The target is the archaeal large ribosomal subunit protein uL24.

Target sequence: MKSKQPRKQRKALFTAPLHQRNKQMGAMLSSELTNKHNKNAIPVLVGDTVKVMRGGHRGTEGKVVAVNYKKTTIAVEGVVSTKSDGTEVERPIHPSNVMITKLNLDDAERENILRRTKI

Starting nanobody, numbered sequentially along the chain: EVQLVESGGGLVQPGRSLTLSCAASGFAVEDYWMGWYRQAPGKQRELVAAIGGRWTAYADSVKGRFTISRDNAKNSIYLQMNSLRPEDTALYYCARYDYEDNKWTKVWGQGTQVTVSS

Computed backbone of the complex, before any changes:
């Protein structure tokens, strides 16, 4: 049965749910980004650079490399590299526990969202 | 059994191009977040590019020069590397991200060496 799970798994990992799960993926913007875009928060995407704001990895900055929309968790590169024992553990991180410090702007839909910043 | 096999590495001159391939078996590449990582001697492994669904992301150092892509029919992901520089010299790894038991884990390939040198 090794190839029969993927459709359910794929839907959980890749399909952004419409309203509620996108809101649940919200992460705060840094002060610099808030000033630049006149937004306080935006749903986090793969390719964003984030800083972990809570927990044992607080202060670690890294790029988002995977998202699970069903579980509302992200994988942050560098979370493992902040410990002296390295890359052994990758803990799930909730977007509410991170701050976006650099935006992934390769997606045209995200640029549209940012263009609608409140003034 | 899940396997990732990288190929396409080699010795190339600066400014040239190279395409890396990662052939997957035991799963469908379209069903997972996947990525390319690299590790230069004496450095930690770092993200180069990631792909999942319609989404891609790149490290800042490679943006505009490298392109990640996926071919579902060949069950493979690729990294097109243009305008290669000596600092791109590294062992390049393919990875699949898993989410099991409330943890992120990775399945790694063996790596393919890229050397950019005159």
């Amino acid at each position: 049965m090794k190839s029969k799970q993927p459709r359910k798994q794929r839907k959980a990992l890749f399909t952004a749910p419409l309203h509620q799960r996108n809101k649940q993926m919200g992460a705060m913007l840094s002060s610099e980004l808030t000033n630049k875009h006149n937004k306080n928060a935006i749903p986090v995407l793969v390719g964003d650079t984030v800083k972990v704001m809570r927990g044992g990895h607080r202060g670690t900055e890294g790029k988002v490399v995977a998202v699970n929309y069903k579980k509302t968790t992200i994988a942050v590169e560098g979370v493992v590299s902040t410990k002296s024992d390295g890359t052994e553990v990758e803990r799930p991180i909730h977007p509410s526990n991170v701050m976006i410090t650099k935006l992934n702007l390769d997606d045209a839909e995200r640029e549209n969202i940012l263009r609608r910043t409140k003034i | 059994e899940v396997q990732l096999v990288e190929s396409g590495g080699g010795l190339v001159q600066p400014g040239r191009s190279l395409t890396l391939s990662c052939a997957a078996s035991g799963f469908a590449v379209e069903d997972y977040w996947m990525g390319w990582y690299r590790q230069a001697p004496g450095k930690q492994r770092e993200l180069v590019a990631a792909i999942g669904g319609r989404w891609t992301a790149y490290a800042d150092s490679v943006k505009g020069r490298f392109t990640i892509s996926r071919d579902n029919a060949k069950n493979s992901i690729y990294l097109q590397m243009n305008s290669l520089r000596p600092e791109d010299t590294a062992l390049y790894y393919c990875a699949r991200y898993d989410y099991e038991d409330n943890k992120w884990t990775k399945v790694w390939g063996q790596g393919t060496q890229v050397t950019v040198s005159s």

All structures and binding outcomes here are computed rather than measured, and may be mistaken.

## Round 1: K103E

Problem: Suppose someone swaps in K103E in the binder's CDR3. Is that an upgrade for binding?

Solution: No, it is predicted to be a wash. Lys103 only grazes target Glu90 and Pro92, while Glu103 forms a salt bridge with target Lys83 and rests against Val89. The new contacts bring no evident gain, so the starting design stays.

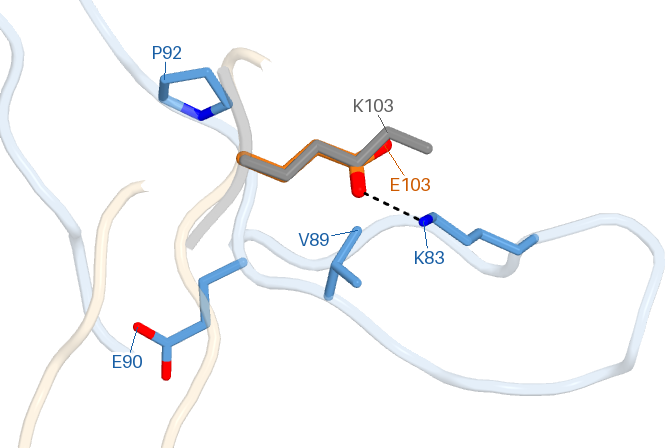
K103E near target Lys83, Val89, Glu90 and Pro92, with the old side chain gray, the new one orange and target residues blue. In every panel, a dashed line is a polar contact in that particular model; the text follows the consensus of the predictions, so the two can differ.

## Round 2: G52E+A57V+Y58A

Problem: Does G52E+A57V+Y58A, all in CDR2, reduce affinity?

Solution: Yes, predicted affinity falls sharply. Beforehand, Gly52 brushes target Phe14, Ala57 sits against target Val46, and Tyr58 hydrogen-bonds through its backbone to target Lys63. The variant cannot be placed reliably on the target, and no single edit can take the blame.

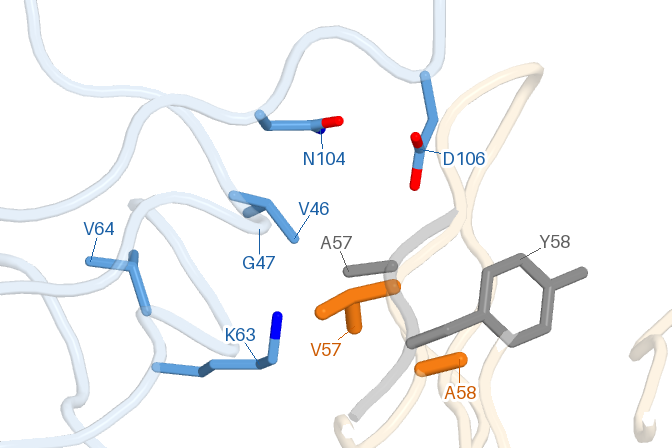
A57V and Y58A near target Val46, Gly47, Lys63 and Val64.

## Round 3: W33L+Y99W+W104Y

Problem: If the W33L+Y99W+W104Y variant is made, does it lose grip?

Solution: Yes, its modelled grip loosens greatly, leaving no trustworthy bound structure. Trp33 in CDR1 ordinarily covers target Phe14, Val46, Ala66 and Val67. In CDR3, Tyr99 and Trp104 lie around target Asn68 and Pro92. These aromatic residues change together, so their effects cannot be separated.

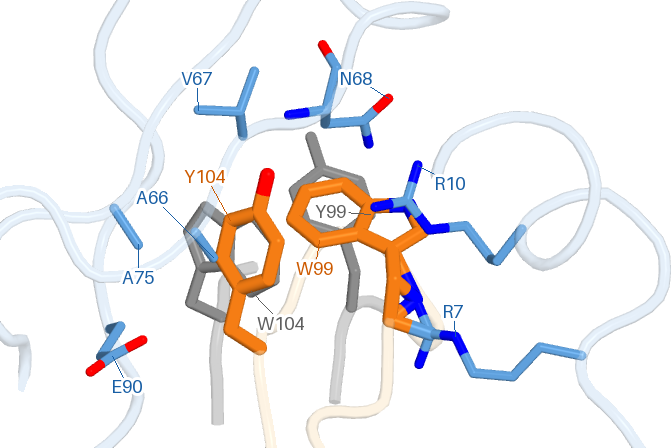
W104Y and Y99W with target Ala66, Val67, Asn68, Ala75 and Glu90.

## Round 4: W33D+W55R+K103Y

Problem: What does W33D+W55R+K103Y do to target engagement?

Solution: Stronger engagement is predicted, and this becomes the best design so far. Asp33 covers less surface than tryptophan but keeps the hydrogen bond to the backbone of target Val67. Arg55 in CDR2 adds a salt bridge to target Asp107, and Tyr103 lies against target Lys83 and Val89.

Elsewhere, binder Trp104 gains contact with target Thr73, while binder Tyr99 loses its hydrogen bond to that residue and binder Asp60 its salt bridge to target Lys102. Credit belongs to the combination.

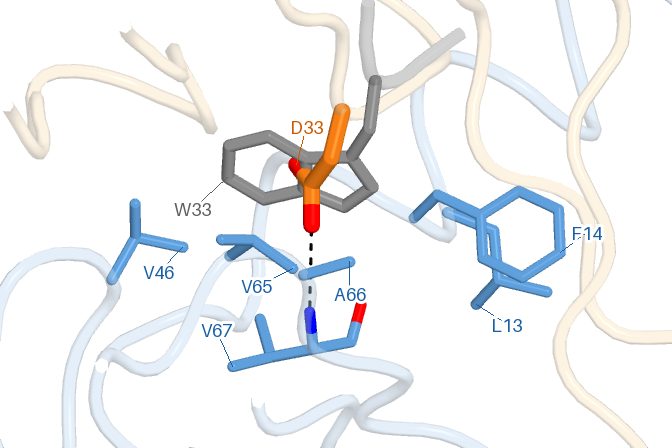
W33D near target Phe14, Val46, Ala66 and Val67.

## Round 5: Y103E

Problem: Would swapping in Y103E be an upgrade?

Solution: No, predicted binding is about the same, and Tyr103 stays. Glutamate trades the ring's contacts with target Lys83 and Val89 for a salt bridge to that lysine. Binder Trp104 also loses its backbone hydrogen bond with target Glu90, so gains and losses may cancel.

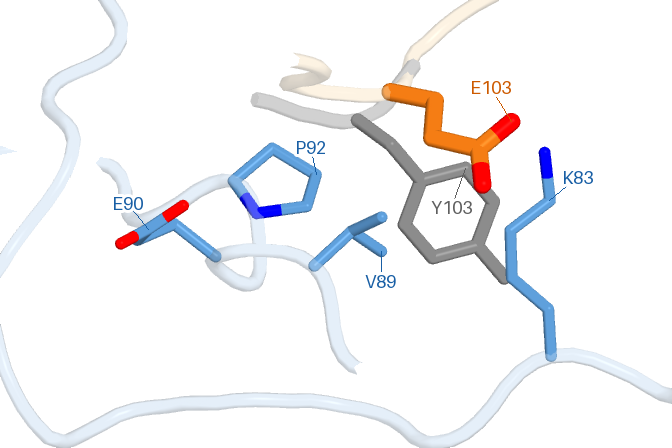
Y103E beside target Lys83 and Val89.

## Round 6: A57V

Problem: Does A57V alone reduce affinity?

Solution: Yes, computed affinity decreases, so Ala57 stays. Alanine lightly touches target Val46, Gly47 and Val64, whereas valine presses against target Val46, Gly47 and Lys63. More contact need not mean a better fit: the branched side chain may crowd this spot.

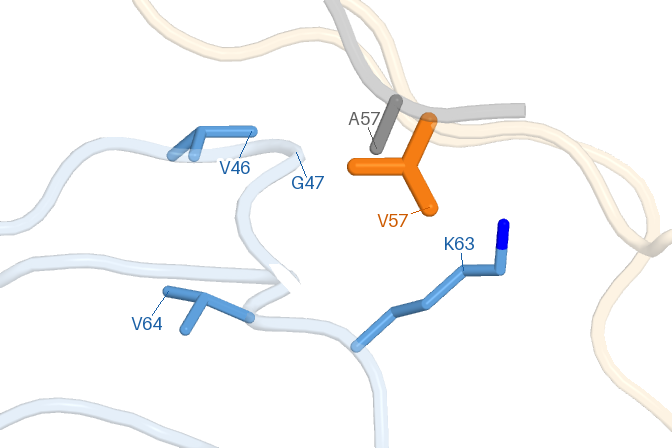
A57V beside target Val46, Gly47, Lys63 and Val64.

## Round 7: A28T

Problem: Would an A28T variant lose grip on the target?

Solution: No, its grip is expected to stay much the same. Neither alanine nor threonine at this CDR1 position makes lasting contact with the target, which probably explains the indifference. The edit is not kept.

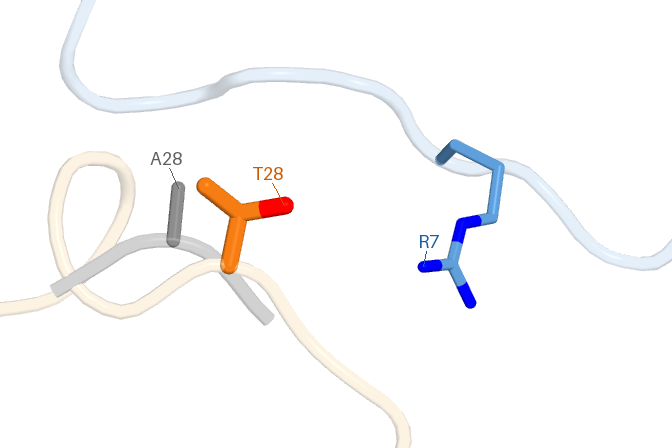
A28T with target Arg7.

## Round 8: D33Q+G52D+Y103E

Problem: What consequence would you predict for D33Q+G52D+Y103E?

Solution: Weaker engagement is expected, and the edits are dropped. Gln33 keeps the hydrogen bond to target Val67 and reaches Phe14, Asp52 skims target Phe14 and Val46, and Glu103 pairs with target Lys83. Binder Tyr37 loses its hydrogen bond to target Glu77, and binder Trp104 its contact with target Thr73.

A charge at position 52 may be costly beside hydrophobic residues. That fits round 2 too, but neither round isolates it.

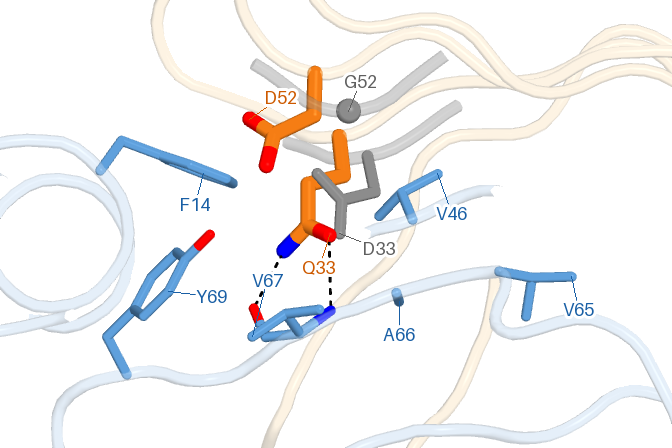
D33Q and G52D near target Phe14, Val46, Ala66 and Val67.

## Round 9: Y103F

Problem: Suppose Y103F goes in. Is binding upgraded?

Solution: No, the prediction is more of a wash. Phenylalanine, lacking the hydroxyl, keeps the contact with target Val89 but gives up Lys83, which apparently matters little. Tyr103 remains.

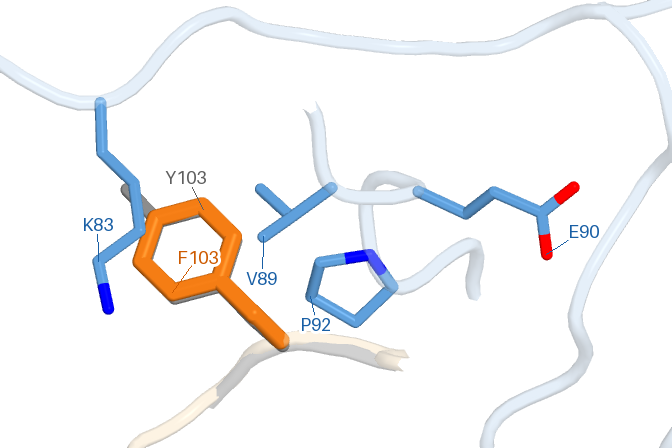
Y103F beside target Lys83 and Val89.

## Round 10: W104I

Problem: Does W104I lower the binder's affinity?

Solution: Yes, predicted affinity drops steeply, with no dependable placement of the binder. Trp104 spreads across target Ala66 to Asn68 and Thr73 to Ala75, and hydrogen-bonds to the backbones of target Ile74 and Glu90. Isoleucine is hydrophobic too, but probably cannot replace the broad indole ring and its NH donor.

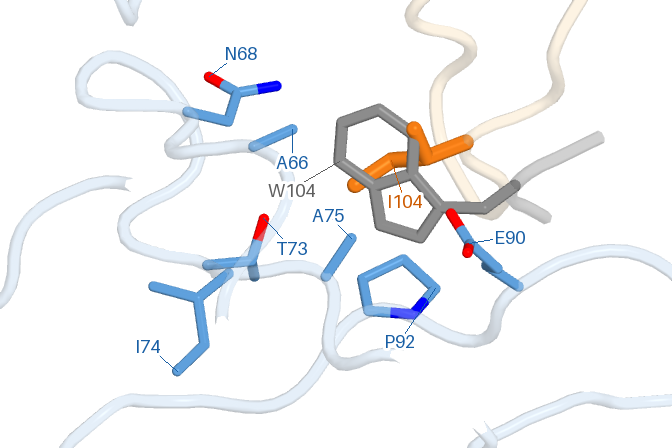
W104I among target Ala66, Asn68, Thr73, Ile74 and Ala75.

## Round 11: D33N

Problem: If D33N is made, does the binder lose grip?

Solution: No, its predicted grip tightens, making this the best design so far. Asn33 keeps aspartate's contact with target Ala66 and hydrogen bond to Val67, and adds Phe14. Nearby, binder Asp31 gains a backbone hydrogen bond with target Ala12, and binder Tyr32 meets target Lys11. A neutral amide plausibly suits this hydrophobic patch better than a similarly sized charged group.

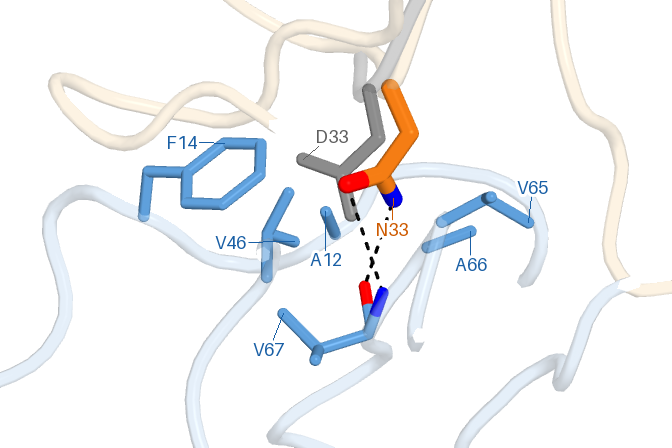
D33N near target Ala12, Phe14, Ala66 and Val67.

## Round 12: W104N

Problem: How does W104N affect target engagement?

Solution: Far weaker engagement is predicted, and no convincing complex emerges. Asparagine can donate a hydrogen bond, but is presumably too small and polar for the target surface that tryptophan covers around Ala66, Ala75 and Pro92. Trp104 stays.

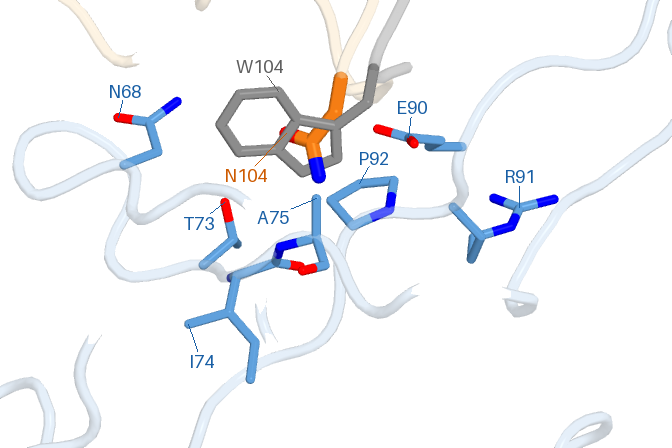
W104N among target Thr73, Ile74, Ala75, Glu90 and Pro92.

## Round 13: R55G

Problem: Suppose someone swaps in R55G. Is that an upgrade?

Solution: Yes, a predicted upgrade, and it becomes the best design so far. Arg55 lies against target Leu45 and Val46 and forms a salt bridge with Asp107, all of which glycine merely brushes. Binder Arg54, however, now settles against target Leu45 and Glu109, while the contacts that binder Asp31 and Tyr32 gained in round 11 disappear.

Glycine may give the loop room or flexibility to seat Arg54, though the contacts alone do not explain the gain.

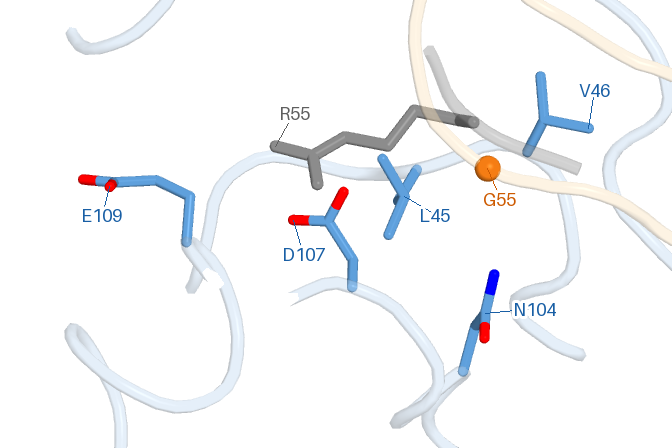
R55G near target Leu45, Val46, Asp107 and Glu109.

## Round 14: W104S

Problem: Does W104S reduce affinity?

Solution: Yes, modelled affinity decreases greatly, and the edit is dropped. Serine retains only faint contact with target Val89 and Glu90. The binder shifts, and its Tyr99 leaves target Lys71, Thr73 and Pro92, suggesting that tryptophan also positions the surrounding loop.

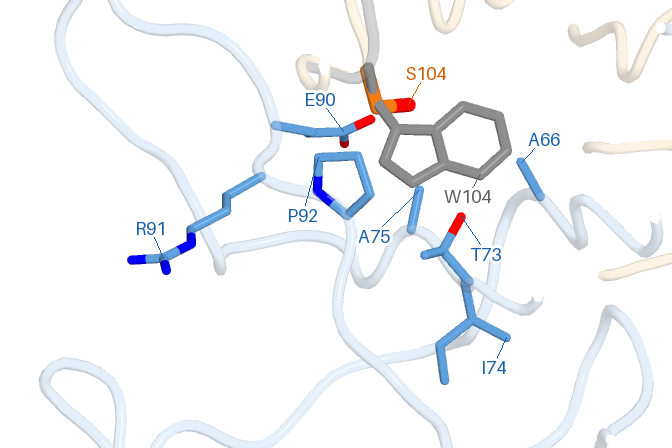
W104S among target Thr73, Ile74, Glu90 and Pro92.

## Round 15: N33I+R54W+W104F

Problem: Would the N33I+R54W+W104F variant lose grip?

Solution: Yes, its computed grip loosens drastically, and its bound position is uncertain. The edits remove the amide near target Val67, the charge paired with target Asp107 and the indole beside target Ile74. Other rounds make losing Trp104 a likely contributor, but its share is unknown. None is kept.

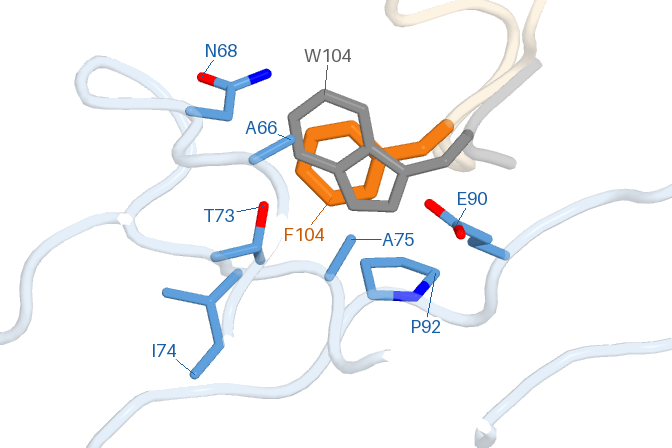
W104F among target Ala66, Ile74, Ala75 and Pro92.

## Round 16: D31F

Problem: What would you predict for engagement after D31F?

Solution: Essentially no change is expected, and Asp31 stays. This CDR1 residue only skirts target Leu13 and Phe14. Phenylalanine adds a glancing touch on target Ala12, apparently without finding a snug site.

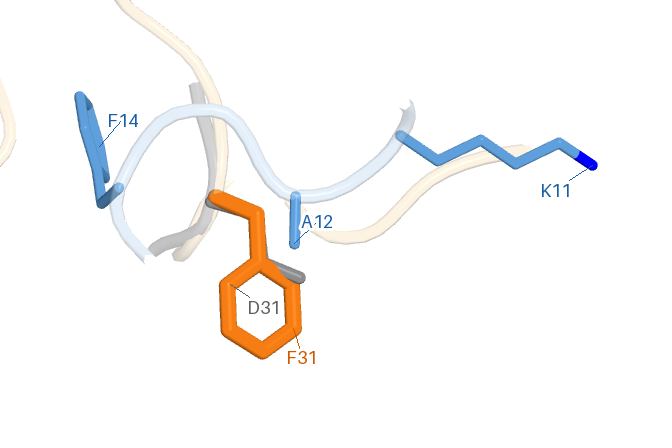
D31F near target Lys11, Ala12 and Phe14.

## What the target wants

The best design overall carries W33N+W55G+K103Y and is predicted to bind far better than the start.

Its sequence: EVQLVESGGGLVQPGRSLTLSCAASGFAVEDYNMGWYRQAPGKQRELVAAIGGRGTAYADSVKGRFTISRDNAKNSIYLQMNSLRPEDTALYYCARYDYEDNYWTKVWGQGTQVTVSS

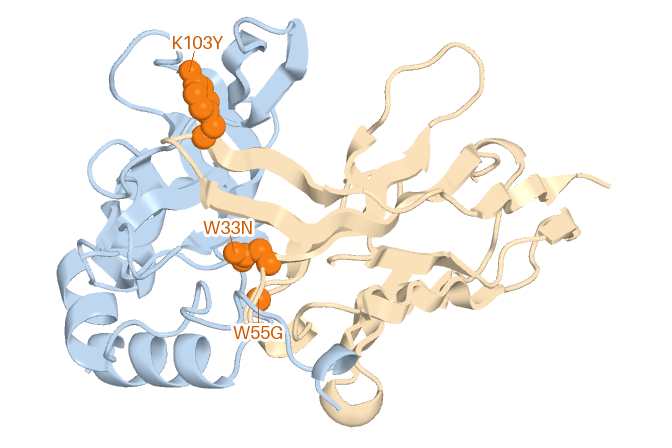
The final complex, with the target pale blue, the binder pale orange and side chains that differ from the start as orange spheres.

Above all, the predictions favor tryptophan at binder position 104, spanning the target strands around Ala66 and Ile74 and bonding to target backbone. Isoleucine, asparagine and serine fare far worse, as do the combinations containing tyrosine or phenylalanine there.

At binder position 33, they favor neutral asparagine over aspartate, touching target Phe14 and bonding to the backbone of Val67. In CDR2 they favor small residues: alanine over valine at 57, and glycine over arginine at 55, beside an Arg54 that pairs with target Asp107. Acidic residues at 52 are suspect, though tried only in combinations.

Binder Tyr97 and Tyr99 add aromatic contacts, and binder Asp60 and Lys106 pair with target Lys63 and Glu90 respectively, but none is tested alone. Positions 28, 31 and 103 tolerate the substitutions tried. The predictions thus favor keeping the tryptophan anchor and an uncrowded CDR2 over adding salt bridges or bulk for their own sake.